Side-chain swaps in an antibody Fv against shikimate dehydrogenase

The target is shikimate dehydrogenase from Bacteroidota, or possibly one domain of it: MAAGSATVVQPVADGDQQGIIQALVLGTGGASKAVCFGLEQLGVPYVCVSRTPGPDRLTYEALTADLYQSHRLIVNTTPLGMSPKTETCPPLDYDRLGEGYLLFDLVYNPAMTRFLNEGAVRGALVKNGLEMLHLQAEAAWAIWQG

The starting binder is an antibody Fv with heavy and light variable domains: VH: EVQLQESGPSLVKPSQTLSLTCSVTGDSRRVPALSWIRKFPGNKLEYMGYINYFGFTLYHPSLKSRISITRDTSKNQHYLQLSSVTTEDTATYYCANTQKNYWGEGTLVTVSA VL: DIVLTQSPATLSVTPGDSVSLSCRASQSVGSNLHWYQQKSHESPRLLIKYGFLLRSGIPSRFSGSGSGTDFTLSINSVETEDFGMYFCQQFYRNHPTFGGGTKLEIK

Computed backbone of the complex, before any changes:
Amino acid sequence: MAAGSATVVQPVADGDQQGIIQALVLGTGGASKAVCFGLEQLGVPYVCVSRTPGPDRLTYEALTADLYQSHRLIVNTTPLGMSPKTETCPPLDYDRLGEGYLLFDLVYNPAMTRFLNEGAVRGALVKNGLEMLHLQAEAAWAIWQG
Amino acid sequence: EVQLQESGPSLVKPSQTLSLTCSVTGDSRRVPALSWIRKFPGNKLEYMGYINYFGFTLYHPSLKSRISITRDTSKNQHYLQLSSVTTEDTATYYCANTQKNYWGEGTLVTVSA
Amino acid sequence: DIVLTQSPATLSVTPGDSVSLSCRASQSVGSNLHWYQQKSHESPRLLIKYGFLLRSGIPSRFSGSGSGTDFTLSINSVETEDFGMYFCQQFYRNHPTFGGGTKLEIK
């Protein structure tokens, strides 16, 4: 537990080195609040993203290249992509994703949502809600950071 | 509502250990992780470190050999210890959760013989 | 360490003036630059996240811009409650650091 957190929160580097891990939380409902609580427990900064403007959140259109660069954990808490509407996904700029990104989708049916697939084909590490439950207590950040 | 309050001695002698407590009252669930920040004379701020809900810590590299941040979840208290202090450690010390924008009132600690 | 240099150190203005405060980072921090206000005898207060995102409850006369190494906090039509210290902070590389501050004072 302690070693994992130290790895996650101490990206010490000169030049072009790893930054502190930050998250985008897609959606603003009850599932989003649960994810945000977990991120706060981990000490992971986050910003909520939704289709509509509101306090302390961004719209998808407001996401800049720099925000994608610094927020390498992306958690879908919306129902987009859930069966039977499996063709839907959050309206991210998926071409900005790739290696060094970690995507979690709380949708577990299907197990490989369009959101996860769009990231995986570009080299992102992807997990659904079942896998997240297995890793949550072990500070999954440290494990995936290596 | 959440309130944070620092407490501890206002005067510490050089070479001793500075020890401060941050008490969290109200809905402590809103402050699951906590940082210590200090403000030097001349208004310079320094992020000292934090502790998350699971007990993991991050420390400023220049303080790493002297700092310890701990907590007691049963008392809703967090603790800062800074060993081997010098007059350069004179500052106002804050506990905070900067992500949620909760800050204590700050407590001035003077290090003087 | 990422050094944040704020200028000017002091800015004297009359209420109603519009002002801009500068923060320059020694290395790129992308958009990971945040602005705090600290009024006399108060704790710091977060104004702007990520260089531009205005925090809920902060008056719209505050705005932020910039990315990379050069950031600006703007106050359109300064009000008497705006006087105090303004700090930028990066929370991106290494460990968090703060700028040296700009004091906004009444002329």
């Amino acid at each position: 537990m302690a070693a994992g957190s130290a790895t996650v929160v101490q990206p010490v580097a000169d030049g072009d080195q790893q930054g502190i891990i930050q998250a985008l939380v897609l959606g603003t409902g009850g599932a989003s609040k649960a994810v945000c609580f977990g991120l706060e427990q981990l000490g992971v900064p986050y910003v909520c993203v939704s289709r509509t403007p509101g306090p302390d959140r961004l719209t998808y259109e407001a996401l800049t290249a720099d925000l994608y660069q610094s927020h390498r954990l992306i958690v879908n808490t919306t129902p987009l992509g859930m069966s039977p509407k499996t063709e839907t996904c959050p309206p991210l700029d998926y071409d900005r994703l790739g290696e060094g990104y970690l995507l979690f989708d709380l949708v577990y049916n299907p197990a490989m949502t369009r959101f996860l697939n769009e990231g995986a084909v570009r080299g992102a590490l992807v997990k659904n809600g079942l896998e997240m439950l297995h890793l949550q207590a072990e500070a999954a950040w440290a494990i995936w950071q290596g | 509502e959440v309130q944070l309050q620092e407490s501890g001695p206002s005067l510490v002698k050089p070479s001793q250990t500075l020890s401060l407590t941050c008490s969290v009252t109200g809905d402590s669930r809103r402050v699951p992780a906590l940082s210590w920040i200090r403000k030097f004379p001349g208004n310079k701020l320094e992020y000292m470190g934090y502790i998350n809900y699971f007990g993991f810590t991050l420390y400023h590299p220049s303080l790493k050999s002297r700092i310890s941040i701990t907590r007691d979840t049963s008392k809703n208290q967090h603790y800062l210890q800074l060993s081997s202090v010098t007059t350069e450690d004179t500052a106002t010390y804050y506990c905070a959760n900067t992500q949620k924008n909760y800050w204590g009132e700050g407590t001035l600690v003077t290090v003087s013989a | 360490d990422i050094v944040l240099t704020q200028s000017p150190a002091t800015l004297s203005v009359t209420p109603g003036d519009s002002v801009s405060l500068s923060c320059r980072a020694s290395q790129s921090v992308g958009s990971n630059l945040h602005w705090y206000q600290q009024k006399s005898h108060e704790s710091p207060r977060l104004l702007i996240k990520y260089g531009f995102l205005l925090r809920s409850g902060i008056p719209s006369r505050f705005s932020g811009s910039g990315s990379g190494t050069d950031f600006t906090l703007s106050i359109n039509s300064v009000e008497t409650e705006d006087f105090g210290m303004y700090f930028c902070q990066q929370f991106y590389r290494n460990h968090p650091t703060f700028g040296g501050g700009t004091k906004l004072e009444i002329k």

Residues are numbered sequentially along each chain. The site on the target takes in the D14 to I20 loop, strand residue Q22, a helical face formed by F37 and E40 to L42, and the loop and strand from G43 to V47. It also includes the P55 to L58 loop and a partly helical stretch from A62 to H71. All structures and binding effects here are computed, not measured. Each round is compared with the working design, meaning the best so far.

Round 1 makes the swap heavy K100->R in CDR-H3, which is predicted to improve binding over the starting design. With lysine, the binder has no reliable placement on the target. Arginine lies against target E40 and forms a salt bridge with it. Both side chains are positive, so the benefit may come from arginine's longer reach and its flat guanidinium group, which pairs well with a carboxylate. The variant becomes the working design.

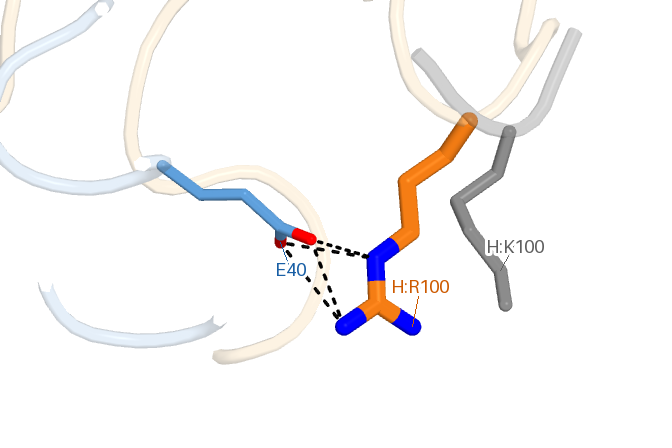
Heavy K100->R near target E40, with the old side chain in gray, the new one in orange and target residues in blue. Here and below, any dashes link polar atoms that lie close in one sampled model; a bond that most other predictions lack is treated as absent in the text.

Round 2 tries heavy A33->Y in CDR-H1. All told, this variant is predicted to bind much more weakly. Alanine only grazes target E40 and G43, and with tyrosine the complex can no longer be modelled with confidence. The ring may be hard to accommodate among its present neighbors, but there are no dependable contacts to confirm that. The swap is dropped.

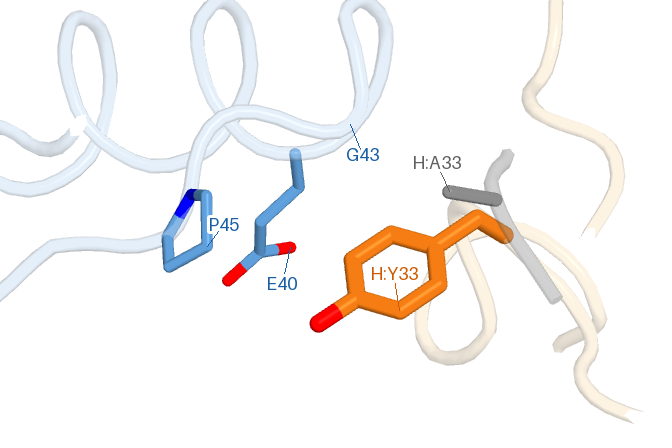
Heavy A33->Y with target E40, G43 and P45.

In round 3 the binder is changed by light F91->I in CDR-L3, and the prediction is stronger binding. Phenylalanine rests on target I20 and P45, while its backbone hydrogen-bonds to target Q22. Isoleucine keeps that bond and leans on Q22 instead, and light R93 comes to rest against target Q17. A smaller hydrophobic side chain may let the loop settle more closely on the target. The swap is kept.

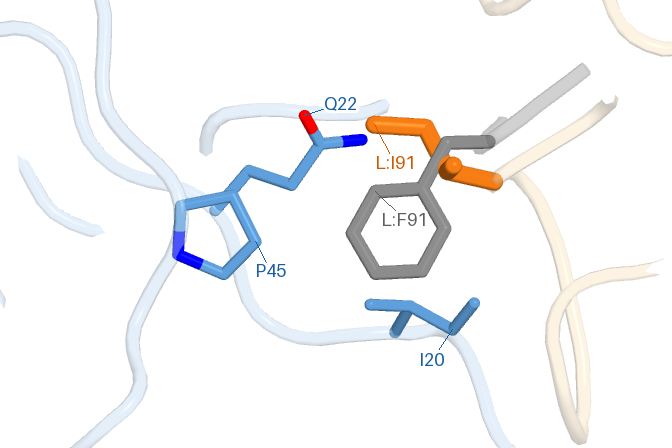
Light F91->I with target I20, Q22 and P45.

Round 4 combines heavy A33->Y/light S31->N, and the predicted grip is looser than before. The tyrosine presses on target E40 and G43, which alanine hardly reaches. In CDR-L1, asparagine retains serine's contact with target L67 and adds a hydrogen bond to target T64. These look like local gains, but the binder also shifts on the target, and the loss cannot be assigned to either swap. Neither is kept.

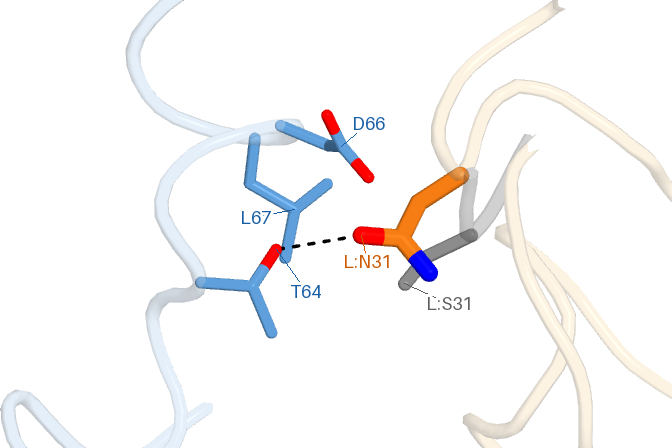
Light S31->N with target T64, D66 and L67.

Once heavy Y53->I is made in CDR-H2 in round 5, the binder is expected to hold the target more loosely than the working design does. Either residue lies against target Q41 and forms a backbone-to-backbone hydrogen bond with it. The differences are elsewhere: heavy F54 leaves target Q41, and light R93 leaves target Q17. The cost therefore seems indirect, perhaps arising from how the neighboring phenylalanine sits. Tyrosine stays.

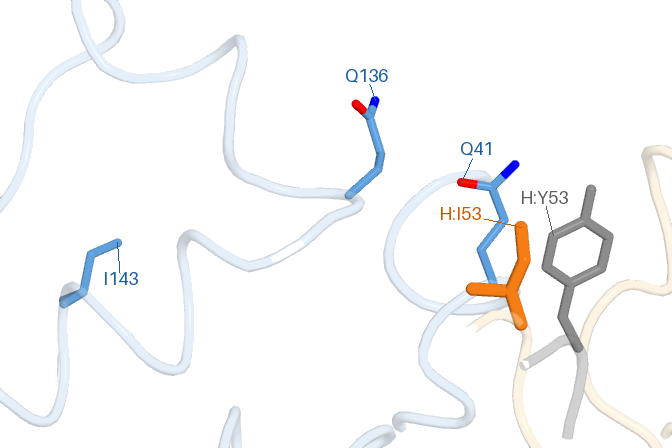
Heavy Y53->I with target Q41, Q136 and I143.

Round 6 pairs heavy P32->G/light S31->N, which is predicted to improve binding over the working design. In CDR-H1, glycine gives up most of proline's contact with target E40 and Q41. However, heavy A33 gains a backbone-to-backbone hydrogen bond with target E40, and heavy R30 reaches target F37. Glycine's flexibility plausibly lets the loop fit the end of this helix. Light N31 again bonds to target T64 while touching L67, and light R93 stops resting on target Q17. Both swaps go forward, with their separate contributions unknown.

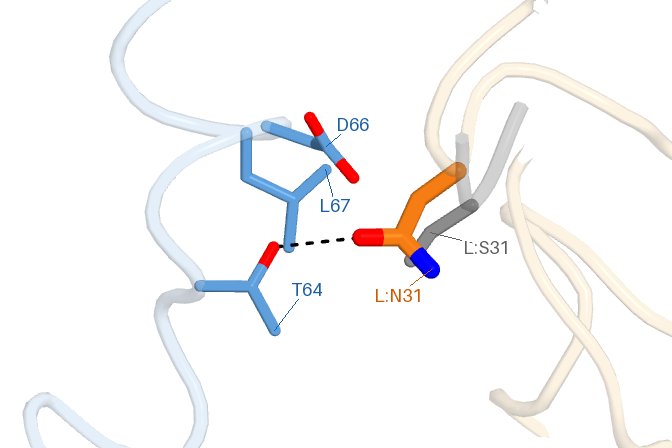
Light S31->N with target T64, D66 and L67.

Round 7 tries heavy Y53->I on this new background, and the variant is predicted to bind more weakly. Position 53 keeps its backbone bond and contact with target Q41, but heavy F54 again comes off that residue. Light F52 also loses target L67, and light R93 loses a hydrogen bond to the backbone of target Q17. Heavy R29 gains a backbone bond to target Q41, and light L53 and S56 meet target D56 and P55, apparently without making up the difference. The swap is dropped.

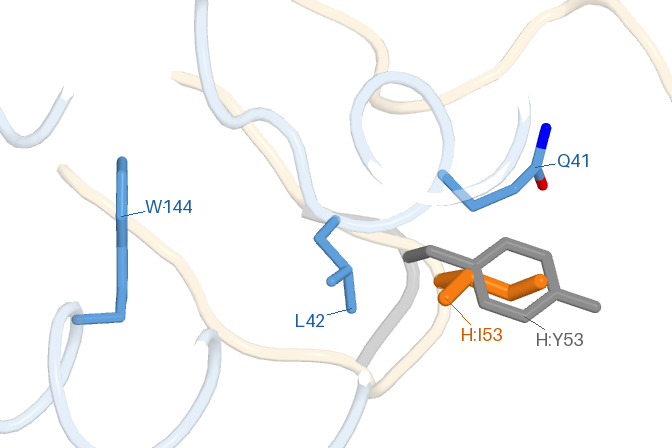
Heavy Y53->I with target Q41, L42 and W144.

In round 8 the binder takes light N31->L, and binding is predicted to suffer. Leucine still touches target L67 but has no polar group to bond with target T64. The hydrogen bonds from light Y50 to target Q22 and from light R93 to target Q17 also go, as does light F52's contact with target L67, although some contacts form elsewhere. This suggests that position 31 benefits from a side chain that can both pack and hydrogen-bond. Asparagine stays.

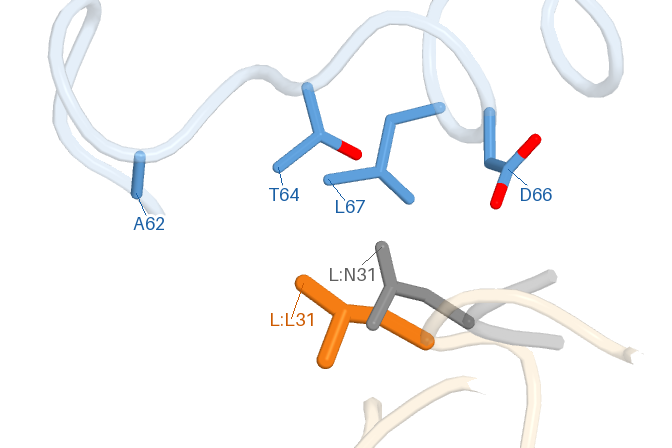
Light N31->L with target A62, T64, D66 and L67.

Round 9 tests light F52->V in CDR-L2, and the modelled grip is far looser than before. Phenylalanine spans target L58 and L67, whereas valine only brushes L58. Its neighbors lose out too, with light Y50 leaving target L67 and light L53 leaving target L58. Valine is probably too short to cover this hydrophobic patch, and gains elsewhere do not appear to compensate. The working design is unchanged.

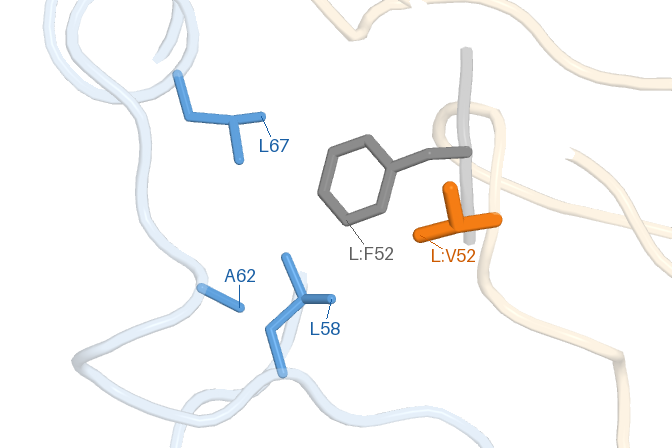
Light F52->V with target L58, A62 and L67.

With light F52->W in round 10, the binder is expected to hold the target far more loosely than the working design does. Tryptophan keeps target L58 but meets A62 in place of L67. Light Y50 loses its bond to target Q22, and heavy R30 leaves target F37. Since a smaller and a larger residue both give up L67, the patch seems to need phenylalanine's particular shape, and phenylalanine stays.

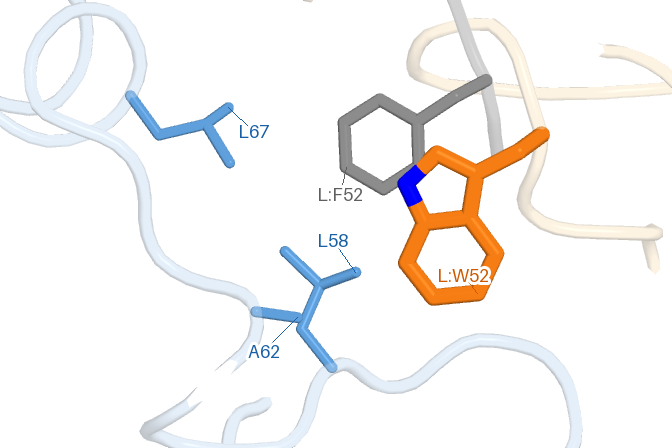
Light F52->W with target L58, A62 and L67.

Round 11 brings heavy R29->I/A33->Y/Y53->I/F54->L, a set predicted to improve binding over the working design. Isoleucine 29 takes over arginine's contact with target F37, a natural partner for a nonpolar side chain. Tyrosine 33 lies on target Q41 and G43, and alanine's backbone bond to target E40 is gone. Position 53 holds target Q41 as before. Leucine 54 touches only target L42, where phenylalanine also reached Q41 and A139.

Around them, heavy G32 gains a backbone bond to target Q41, heavy Q99 moves from target Y46 to E40, and light I91 meets target P45, while heavy R30 leaves target F37. Two of these swaps were unfavorable in earlier rounds, so their effects probably depend on their neighbors. The whole set is carried forward, and this round credits no single member.

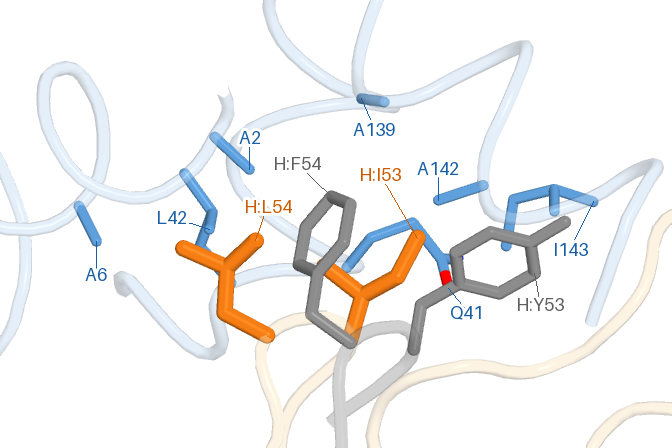
Heavy Y53->I/F54->L with target residues including Q41, L42, A139 and I143.

Round 12 makes heavy R30->L in CDR-H1. All told, the variant is predicted to bind about as well as the working design. Arginine makes only glancing contact with target Q41. With leucine, the backbone at this position bonds to Q41, and heavy Q99 bonds to the backbone of target L39. The contacts do not explain why these extra bonds bring no benefit. Arginine stays.

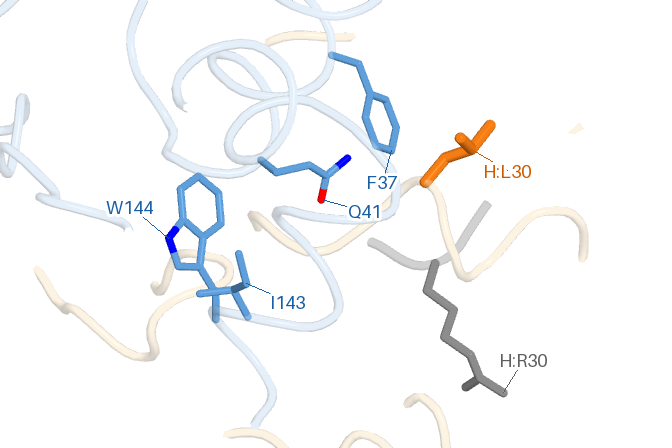
Heavy R30->L with target F37, Q41, I143 and W144.

In round 13 the binder is changed by the reversion heavy Y33->A, and the prediction is weaker binding. Tyrosine sits firmly on target Q41 and G43, while alanine merely skims target E40 to G43. Heavy I29 also loses target F37, and light I91 loses its backbone bond to target Q22. This isolates a benefit from tyrosine in the present background, the opposite of round 2. The intervening swaps, perhaps the adjacent glycine, may have made room for the ring. Tyrosine stays.

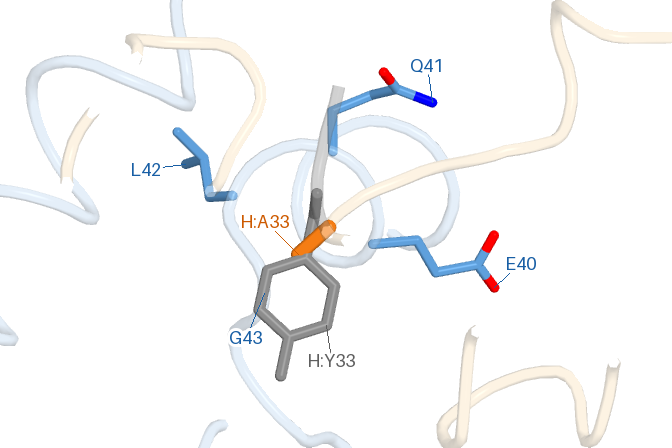
Heavy Y33->A with target E40, Q41, L42 and G43.

Round 14 combines heavy L54->V/heavy L58->F/light F52->W/light Y92->G, and the predicted grip is far looser than before. Heavy position 54 still touches target L42, and heavy position 58 has no consistent contact either way. Light W52 again misses target L67. In CDR-L3, light G92 only grazes target G19, losing tyrosine's backbone-to-backbone bond with target I20, and light N94 loses a bond to the backbone of target Q18. Heavy I29 and light L53 come off target F37 and L58, respectively. Tryptophan is a likely contributor given round 10, and glycine may loosen CDR-L3, but the effects cannot be separated. None is kept.

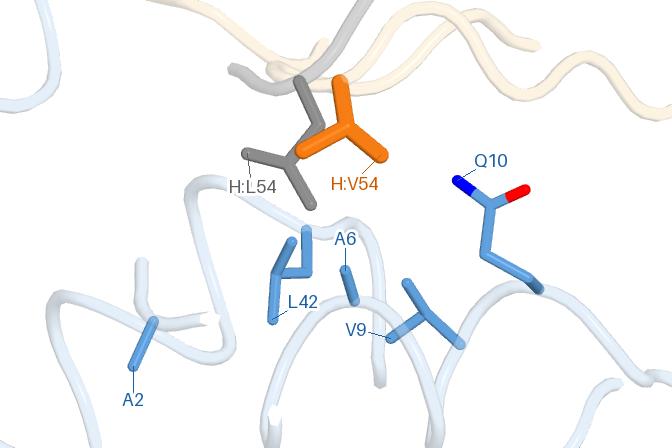
Heavy L54->V with target A2, A6, V9, Q10 and L42.

Once heavy G32->R/light I91->M is made in round 15, the binder is expected to hold the target much more loosely than the working design does. Beforehand, heavy G32 bonds through its backbone to target Q41, and light I91 does the same to target Q22 while resting on Q22 and P45. Afterwards, no dependable binding arrangement emerges. Arginine could crowd a close backbone approach, or flexible methionine could support its loop less well, but either remains a guess. Both are dropped.

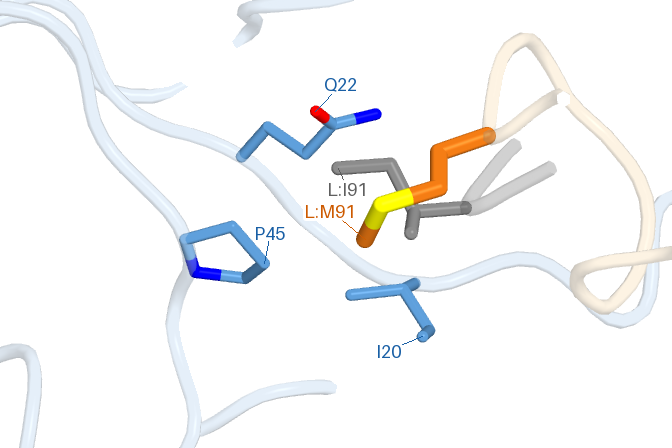
Light I91->M with target I20, Q22 and P45.

Round 16 tries heavy L58->N in CDR-H2, which is predicted to leave binding essentially unchanged from the working design. Neither residue makes a lasting contact with the target, which probably explains why a nonpolar-to-polar change matters so little. Leucine stays.

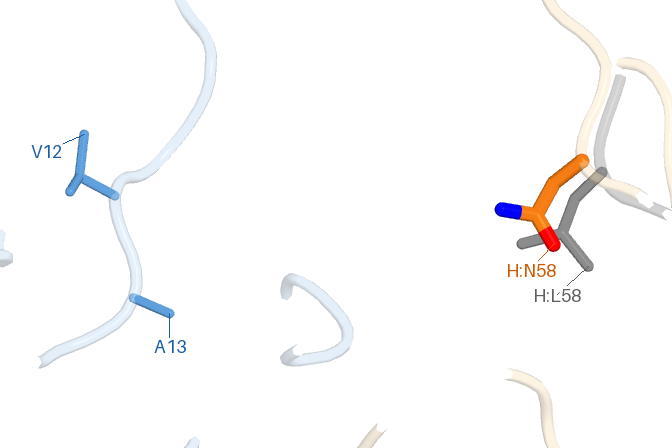
Heavy L58->N with target V12 and A13.

Round 17 makes light Y92->L in CDR-L3, and this variant is predicted to bind more strongly. Leucine preserves the backbone-to-backbone bond with target I20 that glycine lacked. Light N94 now rests on target I20 but loses a bond to the backbone of target Q18, and light I91 stops packing against target Q22 and P45. These mixed changes do not clearly explain the gain, though leucine may steady the backbone with less bulk than tyrosine. The swap is kept.

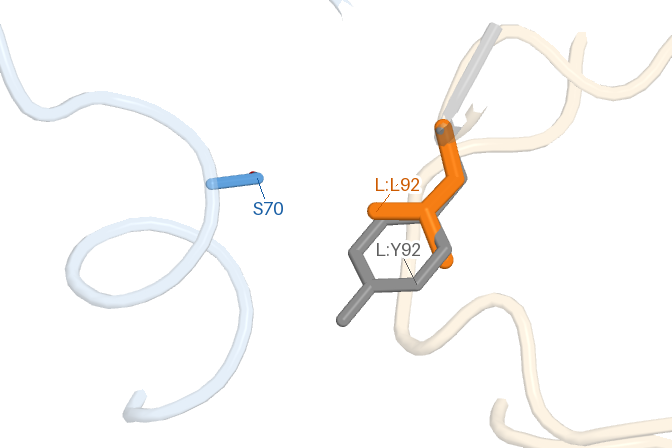
Light Y92->L with target S70.

The best design overall is the round 17 variant, which carries heavy R29->I/P32->G/A33->Y/Y53->I/F54->L/K100->R and light S31->N/F91->I/Y92->L. It is predicted to bind far better than the starting design, and its interface is modelled with confidence.

Its sequence is: VH: EVQLQESGPSLVKPSQTLSLTCSVTGDSIRVGYLSWIRKFPGNKLEYMGYINILGFTLYHPSLKSRISITRDTSKNQHYLQLSSVTTEDTATYYCANTQRNYWGEGTLVTVSA VL: DIVLTQSPATLSVTPGDSVSLSCRASQSVGNNLHWYQQKSHESPRLLIKYGFLLRSGIPSRFSGSGSGTDFTLSINSVETEDFGMYFCQQILRNHPTFGGGTKLEIK

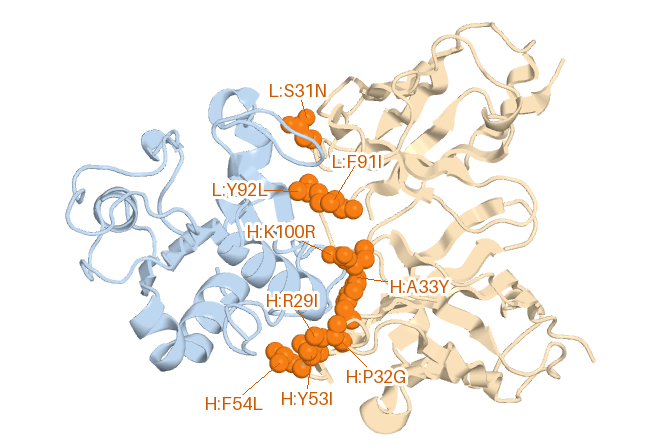
The final complex, with the target in pale blue, the binder in pale orange and side chains that differ from the start as orange spheres.

Around the target's F37 to G43 stretch, the predictions favor arginine at heavy 100 to pair with E40, and a close backbone approach to Q41 from heavy 32 and 53, with glycine at 32. Aliphatic side chains at heavy 29, 53 and 54 cover target F37, Q41 and L42, although they are favored only as part of a set. Tyrosine at heavy 33 helps over target Q41 and G43 in that same setting.

On the light chain, the predictions favor phenylalanine at 52 across target L58 and L67, and asparagine at 31 to bond with target T64. Light N32 and Y50, never varied, supply hydrogen bonds to target Q22, S70 and H71. In CDR-L3, isoleucine at 91 and leucine at 92 suit a loop that meets target Q17 to Q22 largely through backbone hydrogen bonds.

The predictions argue against valine or tryptophan at light 52, leucine at light 31, and heavy G32->R together with light I91->M. They also caution against introducing heavy Y33 or I53 without the accompanying loop changes. Heavy 30 and 58 tolerate the single swaps tried but show no predicted gain from them.